# Shaping a helical minibinder against a DUF1465 protein

The target, a DUF1465 domain-containing protein from Sphingomonadaceae: MTPRLIESLYLEAMVLADEARGYFDHVAQNDRDVLGAADRVAFSCESLKVTTRLMHIIAWLLHRKAEAAGEVIDGGGRLGHAATTEPVVRDIMPEAARALIAATSDLYDRIVRLDNAPRAEESPARALMNRLQGAF

The starting binder, 75 residues long: HEMSAEEQLEEQKRRFKKEAKKNLKKLKRRIKRLRKKKKEAEEAGDEEEAEEAEELENSVVRAFRMFADWARIHV

Modelled complex:
């Protein structure tokens, strides 16, 4: 994974995060207030999922940037879990929320694929321990 | 036992806030290390290393501010 790819993904993630922040700060209350009670709960759950995806994406990218810069990093670096959005739930969300769900889900899925790619620098002992944990 | 949708939402909020706080703590420590690295590079006359440390610090500071905002948001 090249420094240029990491930087490009980081910029994409931060643009999306800023759009999400603007939405949550300025628009989301109005969108939520026009929904029925059950839909308001779903809206809140989906808003947390969007933010969780972005938090884990950005944390992952910052770890990759640290590695590329040769920084010493204590553990971690795996992509944090974020729940998916069901299509039927996405489709009842306000337009701006649907766009954020789609964009954050797409970016998160791309990072999942990168996080699952083979790692040349993983030590043999750590690789063995990871496989044993998965077997249990 | 089965939790209501509203109880599940409150649990999701608690977990998000805990994870955000954990990330904020990590980012704060990294900002301190990058500031020290920049200062050391400047003292050694290594302008390229000092600029690299500053750019990394700026990236981490921006993420720190974003995560802090999200920890306060109620939706």
């Amino acid at each position: 994974m090249t420094p240029r790819l990491i930087e490009s993904l980081y910029l994409e993630a931060m643009v999306l995060a800023d759009e999400a922040r603007g939405y949550f700060d300025h628009v989301a209350q109005n969108d939520r207030d026009v929904l029925g009670a059950a839909d308001r709960v779903a809206f809140s759950c989906e808003s947390l999922k969007v933010t969780t995806r972005l938090m884990h994406i950005i944390a992952w990218l910052l770890h990759r940037k640290a590695e590329a810069a040769g920084e010493v990093i204590d553990g971690g670096g795996r992509l944090g879990h974020a729940a998916t959005t069901e299509p039927v739930v996405r489709d009842i969300m306000p337009e701006a929320a649907r766009a954020l769900i789609a964009a954050t889900s797409d970016l998160y899925d791309r990072i999942v694929r990168l996080d699952n790619a083979p790692r040349a620098e993983e030590s043999p002992a750590r690789a063995l321990m990871n496989r044993l944990q998965g077997a249990f | 036992h089965e939790m209501s949708a509203e109880e599940q939402l409150e649990e999701q909020k608690r977990r998000f806030k805990k994870e955000a706080k954990k990330n904020l703590k990590k980012l704060k420590r990294r900002i301190k290390r990058l500031r020290k690295k920049k200062k050391e590079a400047e003292e050694a006359g290594d302008e390229e290393e000092a600029e690299e440390a500053e750019e990394l610090e700026n990236s981490v500071v921006r993420a720190f501010r974003m995560f802090a905002d999200w920890a306060r948001i109620h939706v």

The site is mostly helical. The target's Leu48, Thr51, Leu54, Met55 and Ile58 form a largely nonpolar strip, with Tyr10, Met14, Ala17 and Arg21 alongside. The binder lays two helices over it, with Phe16 on the first and Phe67 and Trp70 on the second.

All structures and binding effects described here come from prediction, and none from measurement. Each round mutates the reference, the best design so far, and is compared with it.

## The contacts with Leu48 and Met14

Round 1 changes lysine 13 to leucine in the binder's first helix, where the lysine rests against the target's Leu48. Predicted affinity is essentially unchanged. Leucine makes the same contact, which suggests that the carbon portion of lysine already supplies what Leu48 needs. The reference keeps its lysine.

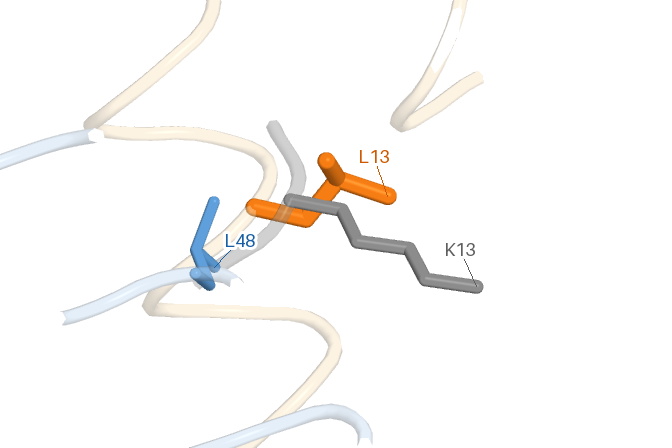
Lysine 13 to leucine beside Leu48, with the old side chain in gray, the new one in orange and target residues in blue. Each close-up shows one of several predicted models, with close polar atoms joined by dashes; a bond that most other predictions lack is treated as absent in the text.

Round 2 takes arginine 62 to lysine on the second helix, at a contact with the target's Met14. The variant ranks about the same and is set aside. Lysine also lies against Met14, and it preserves both the positive charge and a flexible carbon chain.

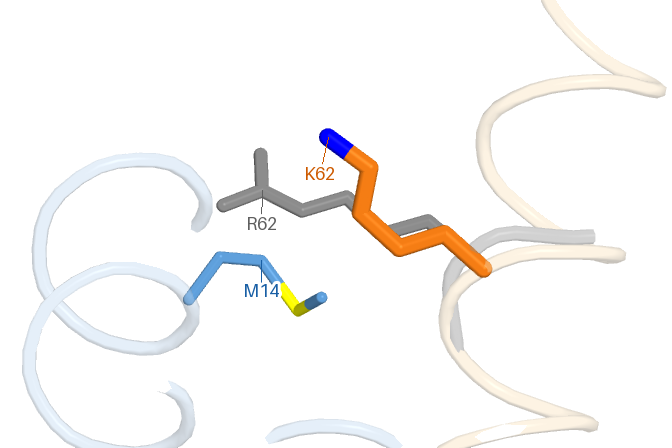
Arginine 62 to lysine, next to the target's Met14.

## The surface around Ile58 and Leu62

Round 3 combines glutamate 19 to asparagine, phenylalanine 67 to tyrosine and valine 75 to aspartate. Glu19 grazes the target's Met55 and His56, Phe67 sits on its Met55 and Ile58, and the terminal Val75 has no lasting partner.

The ranking holds level, so none is kept. Tyr67 retains the ring's contacts and adds hydrogen bonding to the backbone of the target's Met55 and Ala59. Asn19 meets Met55, while Asp75 stays free. Extra hydrogen bonds need not pay, since polar groups give up water to form them.

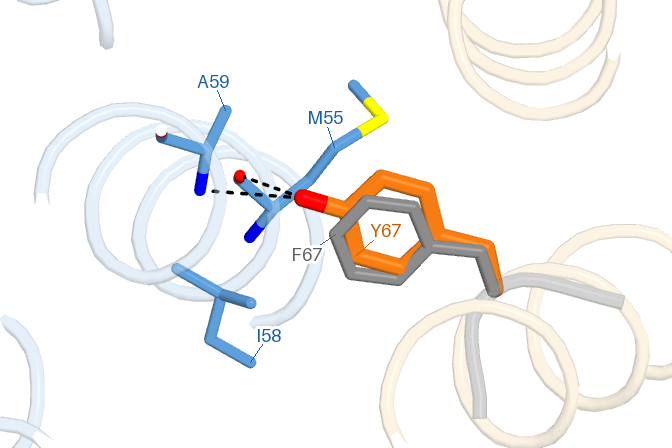
Phenylalanine 67 to tyrosine, with the target's Met55, Ile58 and Ala59.

In round 4, the mutation is serine 59 to methionine. The serine touches the target's Tyr10 and hydrogen-bonds to it through the binder's backbone. Predicted binding hardly moves, and serine stays. Methionine keeps that bond and reaches the target's Leu62 and Lys65, but fixing a flexible chain in place may cost what the added contact earns.

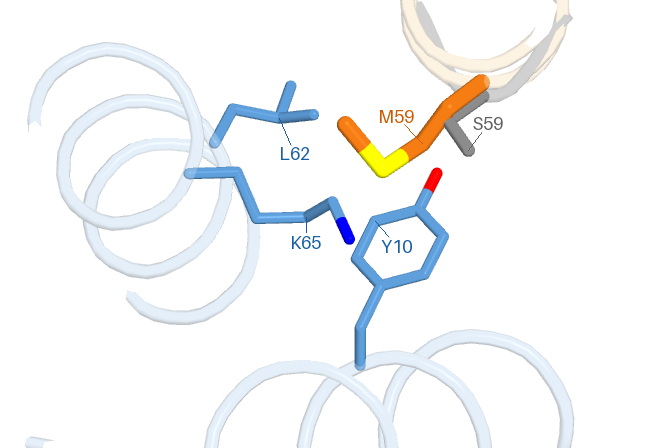
Serine 59 to methionine among the target's Tyr10, Leu62 and Lys65.

Round 5 brings alanine 5 to proline, glutamine 12 to asparagine and alanine 63 to phenylalanine. All start with faint target contacts: Ala5 with Val41, Gln12 with Cys45 and Leu48, and Ala63 with Tyr10, Met14, Ile58 and Leu62.

This design ranks far worse and is dropped. Pro5 and Asn12 remain marginal, while Phe63 presses on the target's Met55, Ile58 and Leu62. The binder's Phe16 loses Met55 and its Lys13 loses Leu48. The new ring may wedge the helices out of position, though proline could also disturb the first helix.

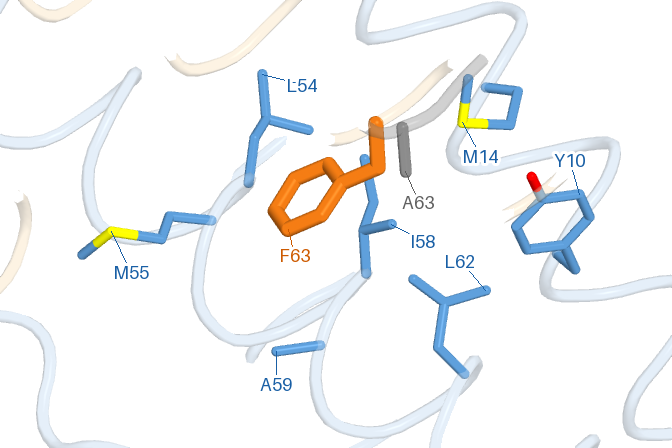
Alanine 63 to phenylalanine, surrounded by the target's Tyr10, Met14, Leu54, Met55, Ile58, Ala59 and Leu62.

Round 6 changes valine 60 to asparagine, at a second-helix position that only brushes the target's Leu62. Predicted affinity increases, and this design becomes the reference.

Asn60 settles against Leu62. Elsewhere, the binder's Glu19 gains the target's His56, Leu56 gains Ala66, and Lys37 hydrogen-bonds to the backbone of Ala69. The binder's Arg30 and Ser59 lose their polar links. Removing a branched side chain may let the helices reseat, but these mixed changes do not fully explain the gain.

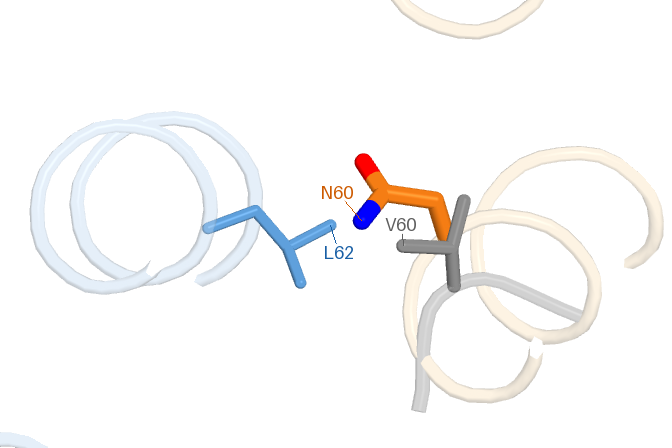
Valine 60 to asparagine beside the target's Leu62.

## The face of Met55 and His56

Round 7 makes three first-helix mutations: phenylalanine 16 to tyrosine, glutamate 19 to tyrosine and alanine 20 to leucine. On the target, Phe16 covers Leu48, Thr51, Thr52 and Met55, Glu19 touches His56, and Ala20 skims Met55.

The result is a poorer predicted binder and is discarded. Tyr19 and Leu20 both contact Met55, and Tyr19 hydrogen-bonds to His56, but Tyr16 loses Thr52. The binder's Lys37 also loses its hydrogen bond to Ala69. So much added bulk around Met55 may shift the helix.

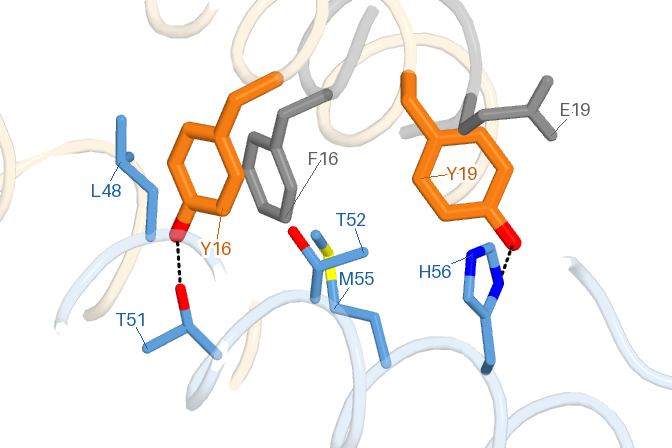
Phenylalanine 16 to tyrosine and glutamate 19 to tyrosine, facing the target's Leu48, Thr51, Thr52, Met55 and His56.

Round 8 tries phenylalanine 16 to tyrosine alone, on the same patch from Leu48 to Met55. It ranks level with the reference, which stays. Tyrosine preserves all of the ring's contacts, so the hydroxyl appears tolerated. The previous loss therefore probably involves position 19, position 20 or the combination.

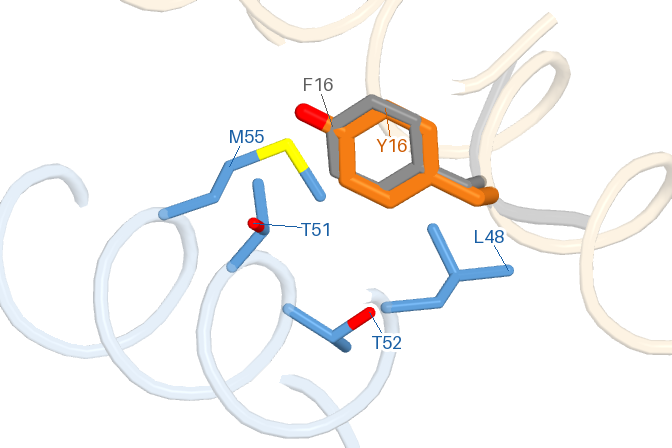
Phenylalanine 16 to tyrosine over the target's Leu48, Thr51, Thr52 and Met55.

Round 9 joins glutamate 6 to alanine, glutamate 19 to arginine and phenylalanine 67 to methionine. The old residues contact the target's Val41, His56, and Met55 with Ile58, respectively.

Together they are predicted to impair binding and are not retained. Ala6 nearly loses Val41, Arg19 trades His56 for Met55, and Met67 keeps the same partners without a rigid ring. Reduced packing or the reversed charge could be responsible, and the round cannot separate them.

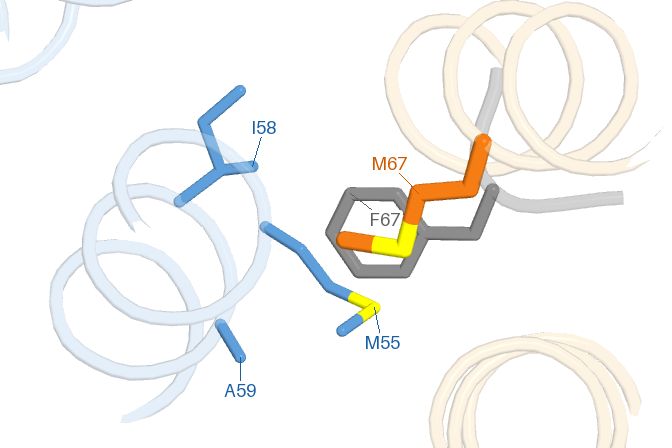
Phenylalanine 67 to methionine near the target's Met55, Ile58 and Ala59.

## From Ile58 to the adjoining loop

Round 10 changes leucine 56 to phenylalanine, where the binder's second helix meets the target's Lys65 and Ala66. There is no clear change in predicted affinity, so leucine remains. The ring finds the same partners, suggesting that this edge accepts extra bulk without rewarding it.

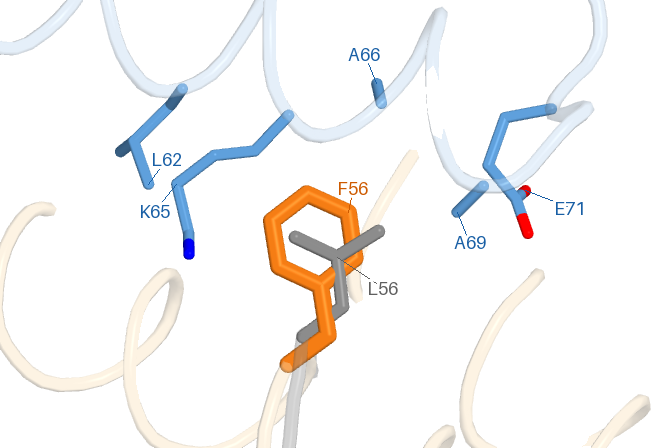
Leucine 56 to phenylalanine, with the target's Leu62, Lys65, Ala66, Ala69 and Glu71.

Round 11 turns phenylalanine 67 to tryptophan, over the target's Met55 and Ile58. The design ranks worse, and phenylalanine stays. Tryptophan additionally reaches the target's Ala59, but the binder's Trp70 loses Met55 and its Glu19 loses His56. The wider double ring probably displaces its neighbors, whereas tyrosine, in round 3, may have fitted because it keeps phenylalanine's width.

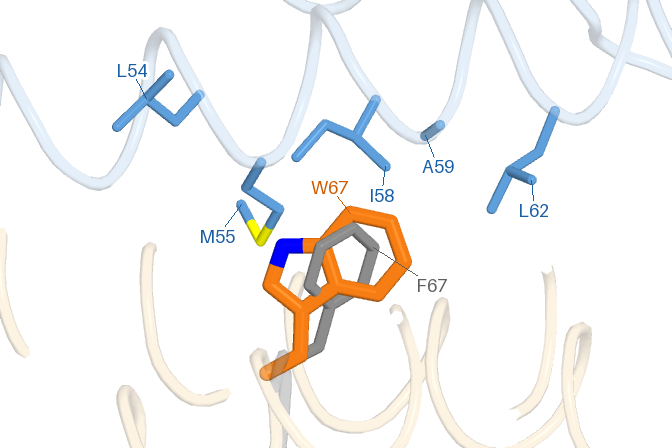
Phenylalanine 67 to tryptophan amid the target's Leu54, Met55, Ile58, Ala59 and Leu62.

Round 12 substitutes lysine 26 to leucine in the first helix, at a position in fleeting contact with the target's His63, Gly76 and Gly77. The ranking is much the same, and the mutation is left behind. Leucine makes no persistent target contact, so this position likely contributes little with either residue.

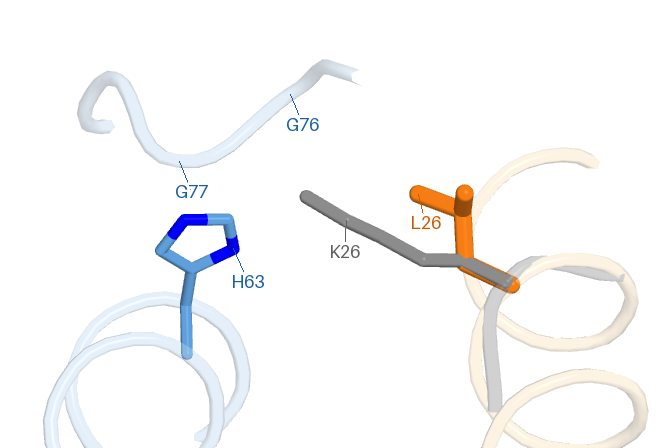
Lysine 26 to leucine near the target's His63, Gly76 and Gly77.

## The surfaces around Thr51 and Thr52

Round 13 combines leucine 9 to methionine, arginine 15 to tyrosine and tryptophan 70 to phenylalanine. Leu9 lies on the target's Ser44 and Cys45, Arg15 has no stable partner, and Trp70 contacts its Ala17, Thr51, Leu54 and Met55.

This is a better predicted binder, and all three mutations enter the reference. Met9 extends to the target's Leu48. Tyr15 lies against Thr52, His56 and His81, and hydrogen-bonds to the His81 backbone. Phe70 gives up Met55 and picks up Arg21.

The binder's Ala20 and Asn23 now reach Met55, and its Gln12 hydrogen-bonds to Thr52. A wider footprint and a closer fit around the smaller ring are both plausible reasons, but no single mutation can take the credit.

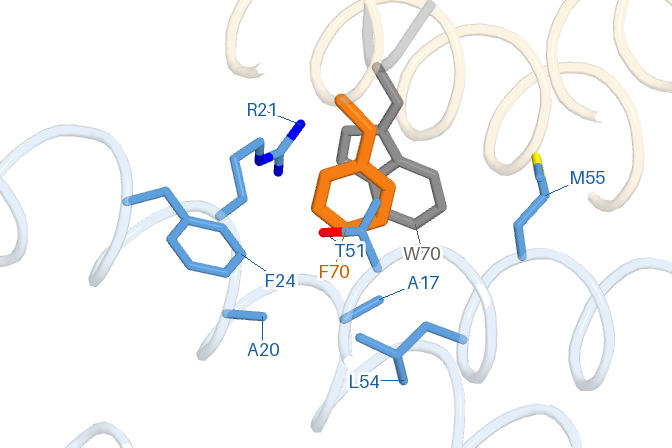
Tryptophan 70 to phenylalanine, with the target's Ala17, Ala20, Arg21, Phe24, Thr51, Leu54 and Met55.

Round 14 changes asparagine 23 to histidine, at the first helix's contact with the target's Met55. Predicted affinity stays about level, and asparagine is kept. His23 adds contacts with the target's Ala59 and His56, hydrogen-bonding to the latter. The binder's Tyr15 also bonds to His56 while its Glu19 stops doing so, so the gains may largely replace existing interactions.

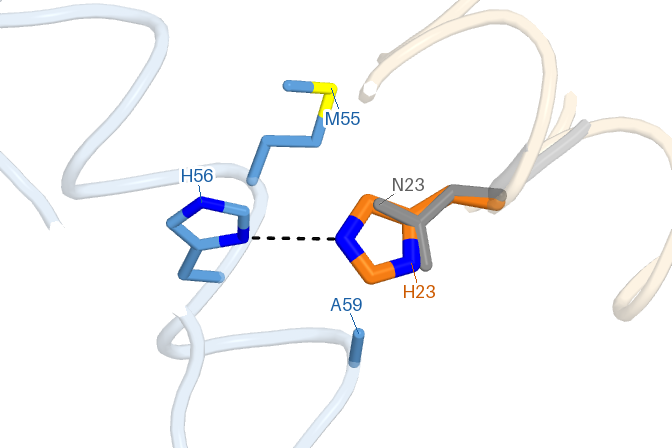
Asparagine 23 to histidine beside the target's Met55, His56 and Ala59.

Round 15 tests alanine 5 to methionine, phenylalanine 16 to tyrosine and glutamate 19 to glutamine. Ala5 grazes the target's Val41, Phe16 rests on Leu48, Thr51 and Met55, and Glu19 hydrogen-bonds to His56.

The set ranks neither better nor worse and is not adopted. Met5 reaches the target's Val41 and Ala42, and Tyr16 keeps the ring's partners. Gln19 still touches His56, but the hydrogen bond passes to the binder's Tyr15. These changes may each be minor, or they may cancel.

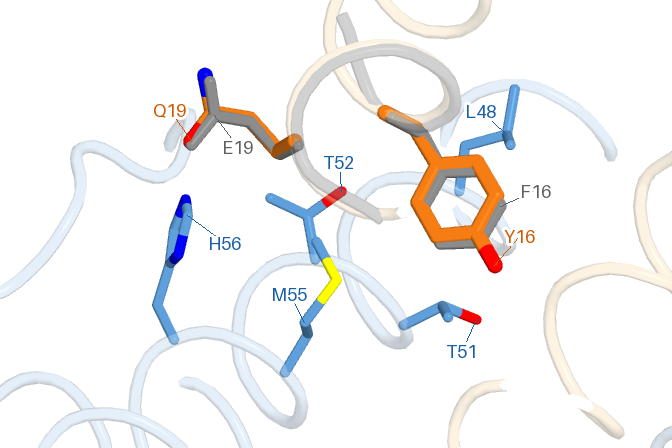
Phenylalanine 16 to tyrosine and glutamate 19 to glutamine, with the target's Leu48, Thr51, Thr52, Met55 and His56.

Round 16 introduces glutamine 12 to isoleucine, phenylalanine 16 to serine and phenylalanine 70 to glutamate. Gln12 touches the target's Leu48 and Lys49 and hydrogen-bonds to Thr52. Phe16 covers Leu48, Thr51 and Met55, while Phe70 spans Ala17, Arg21, Thr51 and Leu54.

Predicted affinity decreases, and the reference stands. Ile12 gains the target's Cys45 but cannot bond to Thr52. Ser16 takes over that bond while losing the ring's packing, and Glu70 retains only Thr51. Replacing both rings with polar groups probably leaves the nonpolar strip poorly covered, although neither replacement is tested alone.

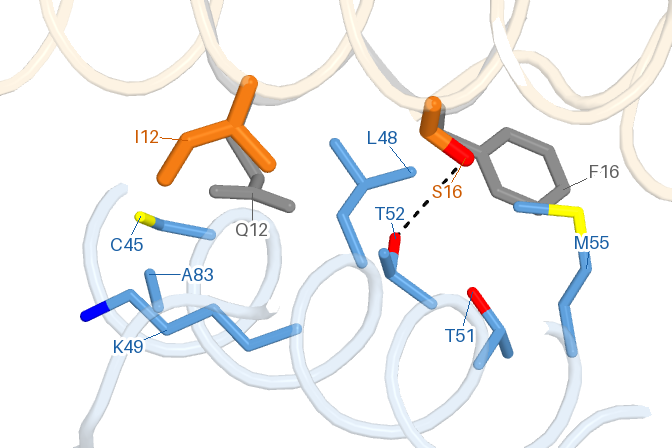
Glutamine 12 to isoleucine and phenylalanine 16 to serine, near the target's Cys45, Leu48, Lys49, Thr51, Thr52, Met55 and Ala83.

## Between Met14 and Leu62

Round 17 changes alanine 63 to isoleucine, where the binder lightly touches the target's Met14, Ile58 and Leu62. The mutation is predicted to impair binding, so alanine stays.

Isoleucine contacts those residues more fully and adds Tyr10. However, the binder's Leu34 and Lys37 lose the target's Glu71, and its Leu56 loses Lys65. A larger side chain here seems to prop the partners apart, which would also fit the result with phenylalanine in round 5.

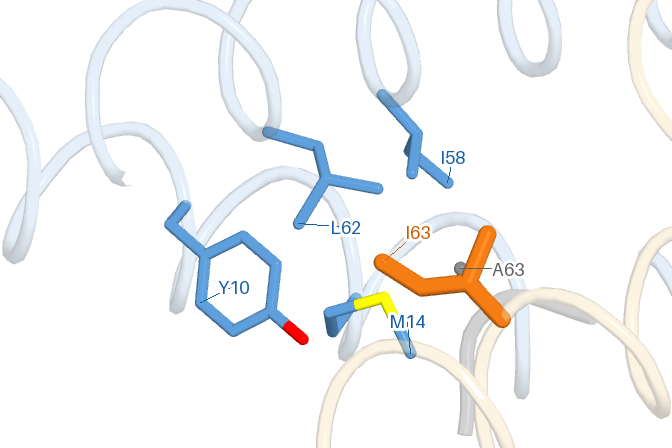
Alanine 63 to isoleucine among the target's Tyr10, Met14, Ile58 and Leu62.

## What this target wants

The best design comes from round 13 and carries valine 60 to asparagine, leucine 9 to methionine, arginine 15 to tyrosine and tryptophan 70 to phenylalanine. It ranks far better than the start, with a confidently predicted interface.

Its sequence: HEMSAEEQMEEQKRYFKKEAKKNLKKLKRRIKRLRKKKKEAEEAGDEEEAEEAEELENSNVRAFRMFADFARIHV

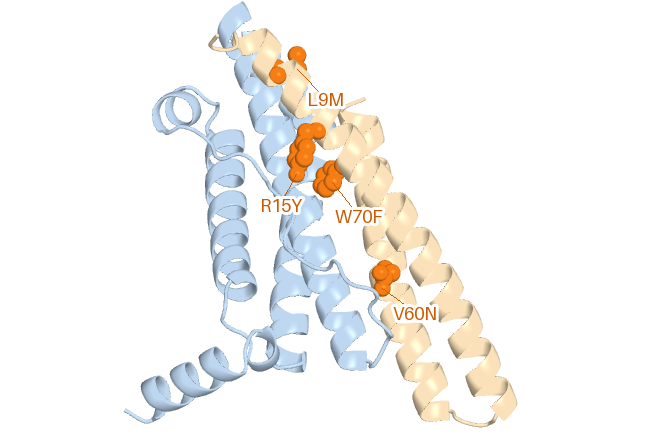
The final complex, with the target in pale blue, the binder in pale orange and side chains that differ from the start as orange spheres.

The predictions favor single aromatic rings over the target's nonpolar strip: phenylalanine or tyrosine at binder position 16 for Leu48, Thr51 and Met55, and phenylalanine at 67 for Met55 and Ile58. They favor Phe70, Met9 and Tyr15 as a set, covering the target's Ala17 and Leu54, its Cys45 and Leu48, and its His56 and His81, respectively.

On the second helix, they prefer asparagine to valine at 60 and a small alanine at 63. Polar contacts border the core in the final model, pairing the binder's Gln12, Glu19, Lys37 and Asp69 with the target's Thr52, His56, Glu71 and Arg21. Binder positions 13, 26, 56, 59 and 62 tolerate the alternatives tried.

The predictions argue against bulk at 63, tryptophan at 67, large residues at 19 and 20 together, and a combined loss of the rings at 16 and 70. They favor side chains that fit the available space without pulling the rest of the binder off its contacts.